The binder started out covering an exposed strand of its target, a SPOR domain-containing protein from Paracoccaceae, along with a nearby proline-rich loop and some hydrophobic surface. All structures here were computed, and each verdict on binding is a prediction from the modeled interface, not a measurement.

Target: MTLHVPKAVRLLPLALVLSAGPVAAGPAEEPPEGFAGATYVDSAGCAFQRAEIGGTVVWADRLAADGQPICGLVPLSVRVSASDLLPEIPRHRRGSVPEFPEPGRYVQVGAFTGQSKADALVVDLAAAGIGAWRQDFPRNGGTLRIIYAGPLGEADRAEVLLRQIRAMGYPDAFLWTRD

Starting binder: MLFRIWVRLPSGRTESDSIELPDDATEAEVRSKVIFVAIIMILEAGEENDEGMVFSEELPDERQ

The binder's third strand paired with target Val78 and Val80 through backbone hydrogen bonds. Binder Trp6 and Phe55 lay against the loop around target Pro32, while the binder's helix met target Val80, Ala82, Ile89 and Phe174. Each variant was made from the best binder so far, called the template.

## Variant 1: Glu29His, Glu51Ile

The predicted verdict on Glu29His with Glu51Ile was a loss. In the helix, binder Glu29 had rested against target Phe174, whereas histidine found no lasting partner. On the third strand, Ile51 touched target Ser81 as the glutamate had. The binder shifted and brought its Ile42 onto target Val80, apparently without enough benefit to compensate.

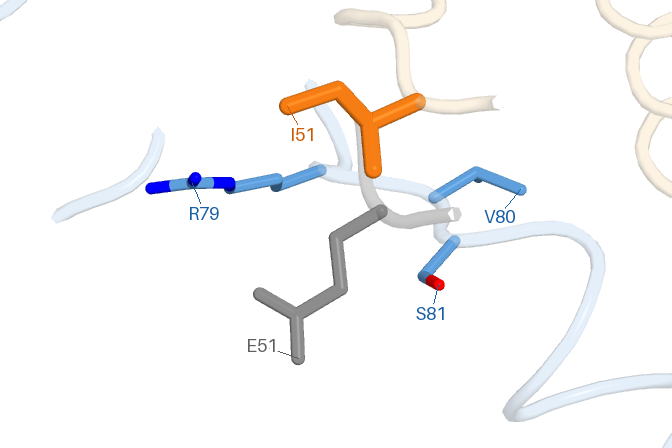
Glu51Ile beside target Arg79, Val80 and Ser81, with the old side chain gray, the new one orange and target residues blue. The close-ups each come from a single predicted structure, whose polar contacts are dashed; the text goes by what most predictions agree on, which may be fewer bonds.

## Variant 2: Trp6Val, Ile40Gln, Glu51Thr

Swapped into the template, Trp6Val, Ile40Gln and Glu51Thr impaired predicted binding. The binder could no longer be placed reliably. Trp6 had covered target Pro32, Gly34 and Phe35, Ile40 had met target Ile89, and Glu51 target Ser81. Shrinking the aromatic and making the helix position polar plausibly weakened two separate hydrophobic patches.

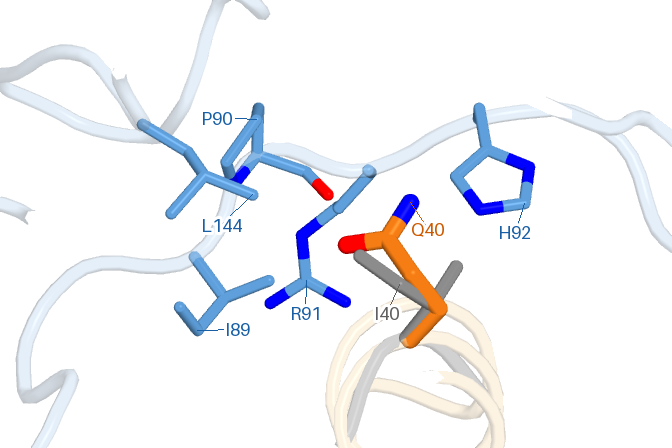
Ile40Gln overlaid on the template's pose, near target Ile89, Pro90 and Arg91.

## Variant 3: Ser32Asn, Gly52Met

With Ser32Asn and Gly52Met, the complex was expected to be less stable. No dependable pose emerged. Ser32 in the helix had only grazed target Asp172, but Gly52 had paired with the backbone of target Val80. A long side chain there may have crowded the paired strands, though it was not tested alone.

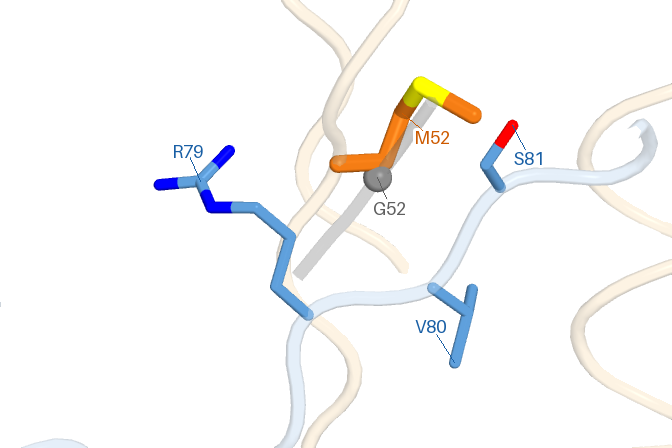
Gly52Met overlaid on the template's pose, beside target Arg79, Val80 and Ser81.

## Variant 4: Trp6Phe, Leu43Asp, Glu44Asp

For Trp6Phe, Leu43Asp and Glu44Asp, the computed verdict was a large loss. The binder's position became uncertain. Leu43 had sat against target Ala82, a nonpolar contact poorly suited to a charged aspartate. Phenylalanine offered the target's Pro32 loop a smaller ring than tryptophan, and Glu44 had only brushed target Arg91.

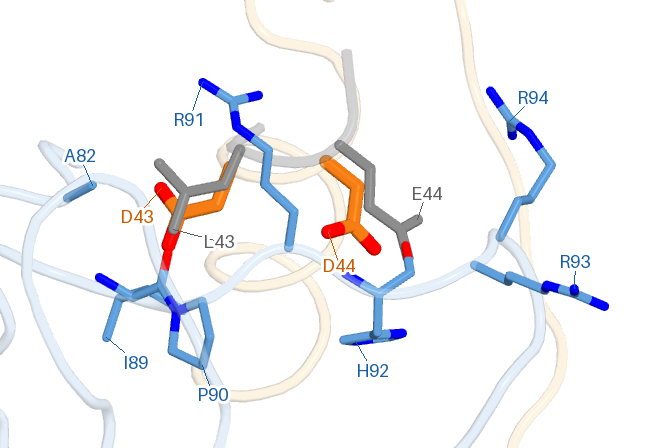
Leu43Asp and Glu44Asp overlaid on the template's pose, near target Ala82, Ile89 and Arg91.

## Variant 5: Ser32Gln, Phe36Leu, Glu44Arg

Introducing Ser32Gln, Phe36Leu and Glu44Arg left predicted binding about the same, so the template stayed. These helix positions had made only glancing contact with target Asp172, Gln108 and Arg91, respectively. Afterward Gln32 had no steady partner, Leu36 skimmed target Ala126, and Arg44 formed a salt bridge with target Asp124. The new charge pair came with no net gain.

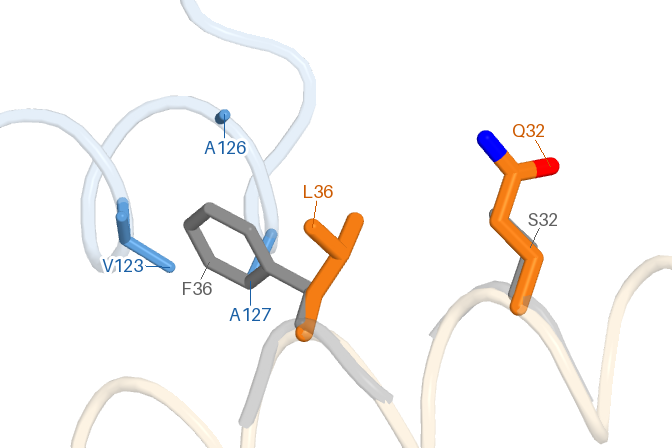
Phe36Leu and Ser32Gln near target Val123, Ala126 and Ala127, with the old binder overlaid on the new pose.

## Variant 6: Thr14Ile, Met53Glu, Ser56Arg

Once the binder acquired Thr14Ile, Met53Glu and Ser56Arg, the modeled complex was more stable, and this became the template. On the second strand, Ile14 settled against target Pro32, which threonine had scarcely reached. Met53 had lain across target Ser77, Val78 and Arg79; glutamate kept the Arg79 contact and added a salt bridge to it, despite sitting near the like charge of target Glu29.

Arg56 replaced serine's faint contacts with a hydrogen bond to the backbone of target Pro75 and backbone pairing with target Leu76. As the pose shifted, binder Glu27 reached target Val74 and binder Glu57 lost some loop contacts. Any of the three substitutions could have contributed.

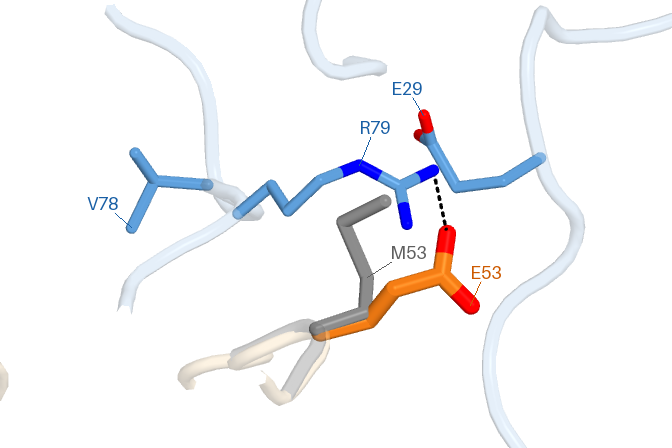
Met53Glu near target Glu29, Val78 and Arg79, with the old binder overlaid on the new pose.

## Variant 7: Trp6Phe, Glu53Leu, Arg56Ala

Trp6Phe, Glu53Leu and Arg56Ala came out as a large predicted loss. There was no trustworthy pose. Leucine could not keep the salt bridge to target Arg79, alanine removed the long side chain near target Pro75, and the ring covering target Pro32 again became smaller.

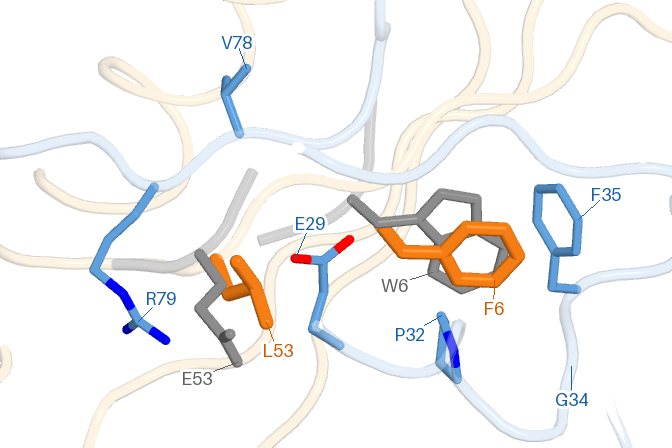
Glu53Leu and Trp6Phe with target Glu29, Pro32, Phe35 and Arg79.

## Variant 8: Arg8Glu, Leu43Glu, Glu51Gln

Placed in the template, Arg8Glu, Leu43Glu and Glu51Gln severely impaired modeled binding. The docking was unresolved. Arg8, on the first strand, had hydrogen-bonded to the backbone of target Glu30, so reversing its charge probably invited repulsion from that acidic stretch. Position 43 again offered an acid to target Ala82, while Glu51 had hardly been engaged.

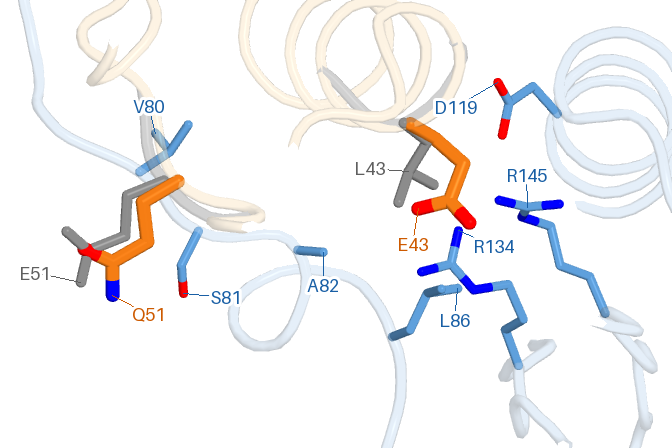
Leu43Glu and Glu51Gln overlaid on the template's pose, with target Val80, Ser81, Ala82 and Leu86.

## Variant 9: Glu47Leu, Glu57Ile

With Glu47Leu and Glu57Ile, the complex was predicted to be far less stable. It had no well-defined arrangement. Loop residue Glu47 had lacked a steady partner, but Glu57 had leaned on target Phe35 and hydrogen-bonded to the backbone of target Ala36. An isoleucine side chain cannot make that bond, which may explain part of the loss.

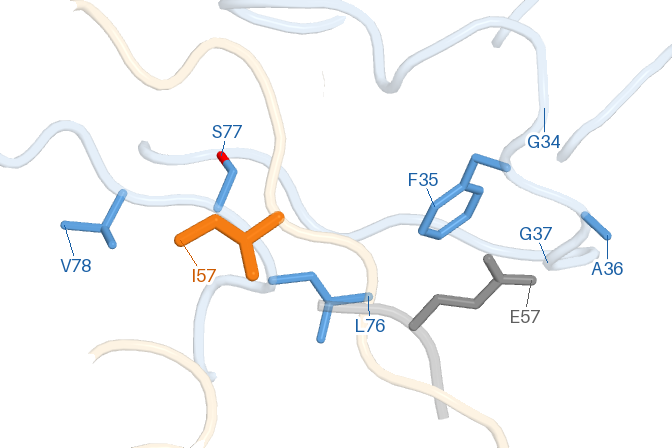
Glu57Ile overlaid on the template's pose, near target Phe35, Ala36 and Gly37.

## Variant 10: Asp17Ser, Ala28Glu, Gly52Ala

The predicted verdict on Asp17Ser, Ala28Glu and Gly52Ala was a gain, and all three were carried forward. Ser17 hydrogen-bonded to target Trp176, where aspartate had made no lasting contact. Position 28 stayed out of the interface, and Ala52 preserved the backbone pairing with target Val80.

The binder shifted, losing the bond from its Arg56 to target Pro75. In return, Ser18 paired with the backbone of target Thr177, and binder Arg4 and Ser16 engaged target Asp179. Removing an acid may have let the second strand approach the target's acidic end, but that substitution was not isolated.

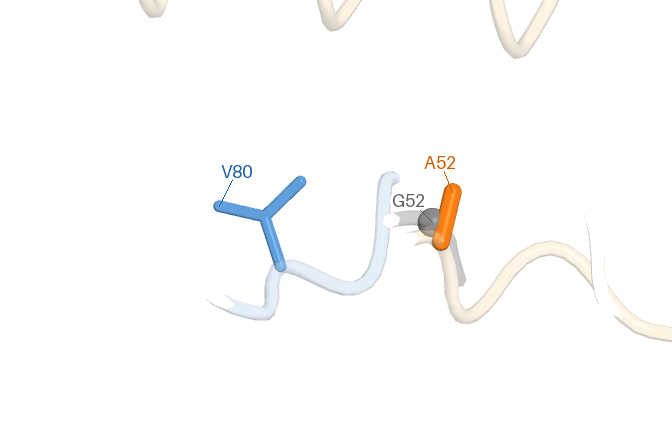
Gly52Ala beside target Val80, with the old binder overlaid on the new pose.

## Variant 11: Pro22Lys, Ala52Arg

Swapping in Pro22Lys and Ala52Arg sharply weakened predicted binding. Loop residue Lys22 pressed against target Arg166, which proline had only grazed, bringing positive charges together. Arg52 kept its backbone bond to target Val80, and binder Glu51 gained a salt bridge with target Arg79. However, binder Arg4, Ile39 and Asp50 lost their respective links to target Asp179, Leu86 and Ser81. Both repulsion and excess bulk at position 52 are plausible causes.

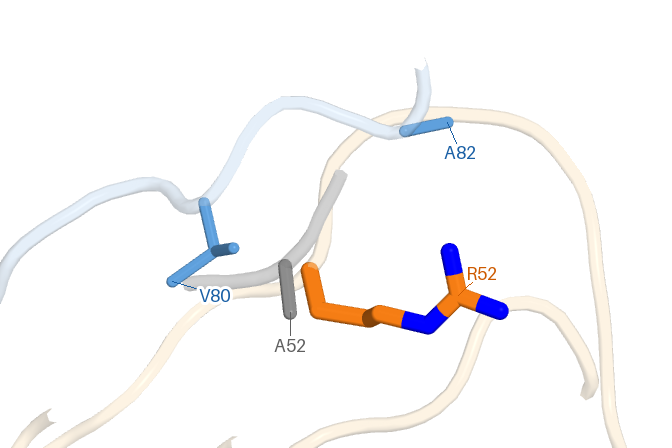
Ala52Arg beside target Val80 and Ala82.

## Variant 12: Asp50Gln, Val54Leu

Given Asp50Gln and Val54Leu, the complex was expected to be about as stable as before, and neither was kept. Loop residue Asp50 had hydrogen-bonded to target Ser81 and Ser83 and formed salt bridges with target Arg91 and Arg94. Glutamine retained only the backbone bond to target Ala82. Leu54 kept its strand pairing while adding packing against target Val78 and a bond to target Ser77, so gains and losses may have canceled.

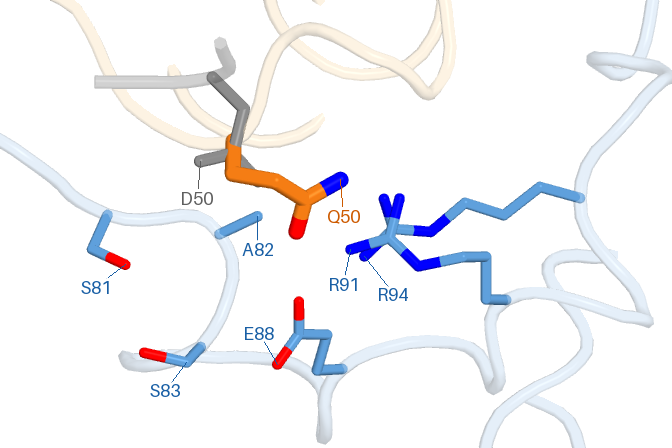
Asp50Gln among target Ser81, Ala82, Ser83, Arg91 and Arg94.

## Variant 13: Ala38Gly, Leu43Val

For Ala38Gly with Leu43Val, the computed verdict was a gain, giving a new template. Position 38 made no steady target contact in either form. Val43 gave up leucine's contact with target Ala82 but stayed against target Ile89 and Phe137, consistent with a site that suits nonpolar side chains. Binder Glu48 gained packing against target Arg91, while several contacts elsewhere disappeared. The contacts do not clearly explain the improvement.

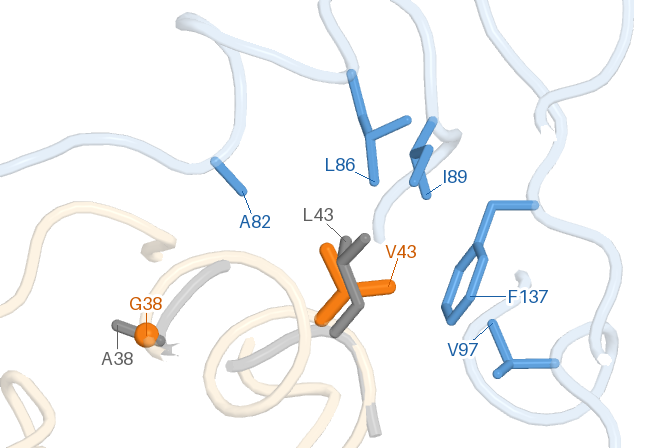
Leu43Val and Ala38Gly with target Ala82, Leu86, Ile89 and Phe137.

## Variant 14: Leu21Pro, Glu27Asp, Gly46Asp

Added to the template, Leu21Pro, Glu27Asp and Gly46Asp greatly impaired predicted binding. Position 21 lost target Phe174, the shorter Asp27 no longer reached target Val74, and position 46 lost its light touch on target Arg91 and Arg94. The pose moved, separating binder Ser17 and Ile19 from target Trp176, and binder Phe36 from target Leu85. Proline lacks a backbone NH and fits poorly in strands, so it may have distorted the second strand.

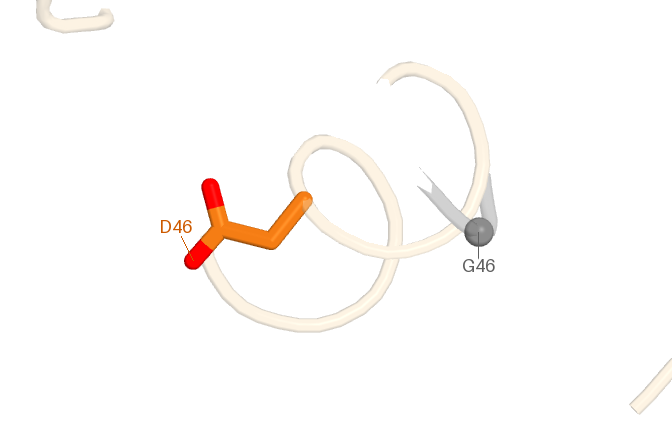
Gly46Asp with the old binder overlaid on the new pose and no target residue close enough to draw.

## Variant 15: Glu27Gln, Val37Ile, Glu57Val

With Glu27Gln, Val37Ile and Glu57Val, the modeled complex was far less stable. No reliable placement was found. Glu27 had touched target Val74, and Val37 had fitted against target Phe174 and Trp176, where a larger side chain might crowd. Valine at 57 could not supply glutamate's hydrogen bond to target Ala36.

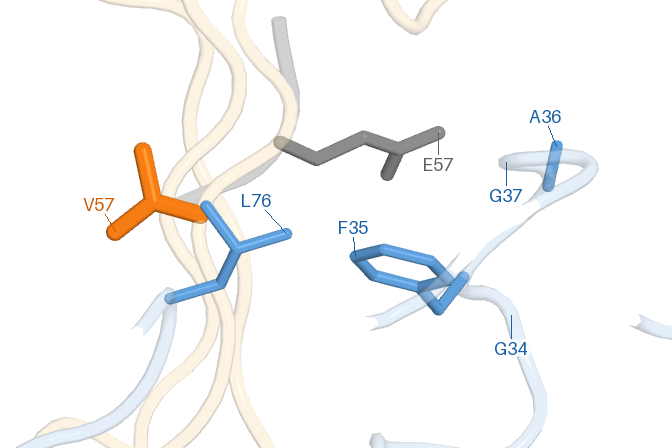
Glu57Val overlaid on the template's pose, near target Phe35, Ala36 and Leu76.

## Variant 16: Gly46Gln, Glu57Val

Gly46Gln with Glu57Val was judged a large predicted loss. The pose was again uncertain. Gly46 had only skirted target Arg91 and Arg94, although its flexibility may have mattered to the binder's loop. Repeated losses with different accompanying substitutions pointed toward Glu57 and its bond to target Ala36, without proving the case.

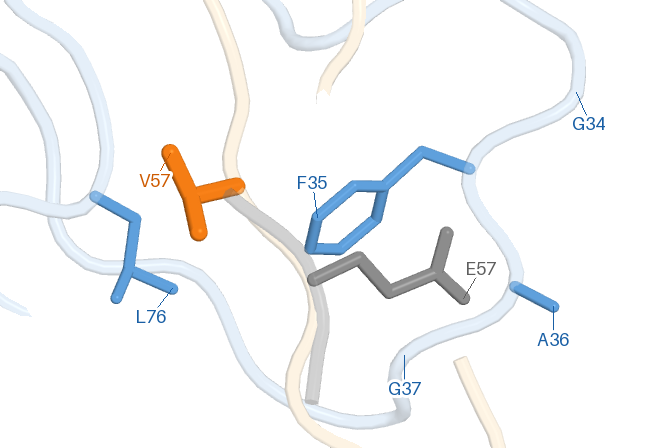
Glu57Val overlaid on the template's pose, beside target Gly34, Phe35, Ala36 and Gly37.

## Variant 17: Glu48Asp, Asn49Asp, Phe55Leu

Introducing Glu48Asp, Asn49Asp and Phe55Leu strongly reduced predicted binding. The binder found no convincing position. Glu48 had lain against target Arg91 and bonded to it through its own backbone, while Asn49 had just brushed it. Phe55 had nestled among target Glu29, Pro31, Pro32, Tyr40 and Ser77. Aromatic rings pack well against proline and tyrosine, so leucine probably filled this site less well.

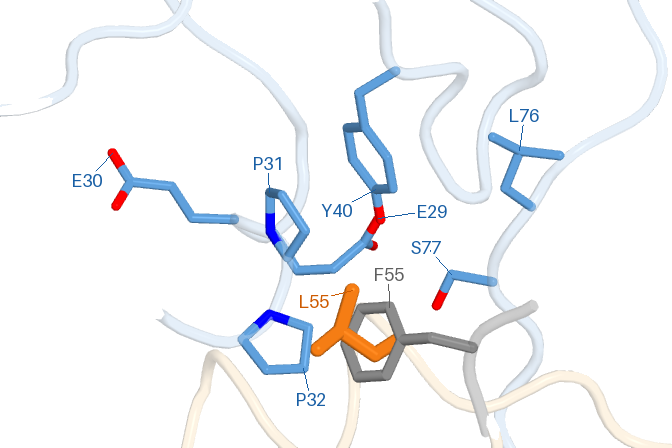
Phe55Leu overlaid on the template's pose, among target Pro31, Pro32, Tyr40 and Ser77.

## What the predictions favor

The best design was variant 13, predicted to bind far better than the start. It carried Thr14Ile, Asp17Ser, Ala28Glu, Ala38Gly, Leu43Val, Gly52Ala, Met53Glu and Ser56Arg.

Final binder: MLFRIWVRLPSGRIESSSIELPDDATEEEVRSKVIFVGIIMIVEAGEENDEAEVFREELPDERQ

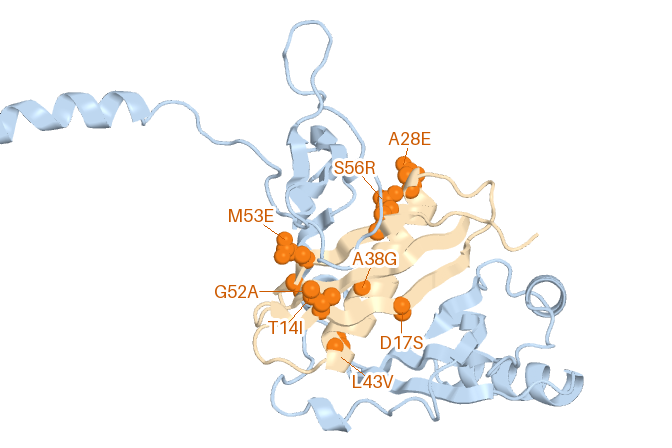
The final complex, with the target pale blue, the binder pale orange and side chains that differ from the start as orange spheres.

The predictions favored backbone pairing along two target edges. Binder residues 50, 52, 54 and 56 paired with target Ala82, Val80, Val78 and Leu76, while binder Ser18 and Glu20 paired with target Thr177 and Leu175. Beside that second edge, binder Ser17 hydrogen-bonded to target Trp176, and nonpolar Ile19, Leu21 and Val37 covered the target's Phe174 and Trp176 patch.

Around target Pro32, the favored binder had large aromatics at 6 and 55 and a hydrophobic residue at 14, with Arg8 and Glu57 bonding to the target loop's backbone. Its helix presented nonpolar side chains at 35, 36, 39, 40 and 43 to a surface including target Val80, Leu85, Ile89, Phe137 and Ile146. An acid at 53 was compatible with improvement, although its salt bridge was absent from the final model.

Because substitutions always came in groups, the warnings are inferences. The predictions argued against acids at binder positions 8 and 43, long side chains at 52, proline in the second strand, smaller replacements for Trp6 or Phe55, and branched hydrophobic residues in place of Glu57.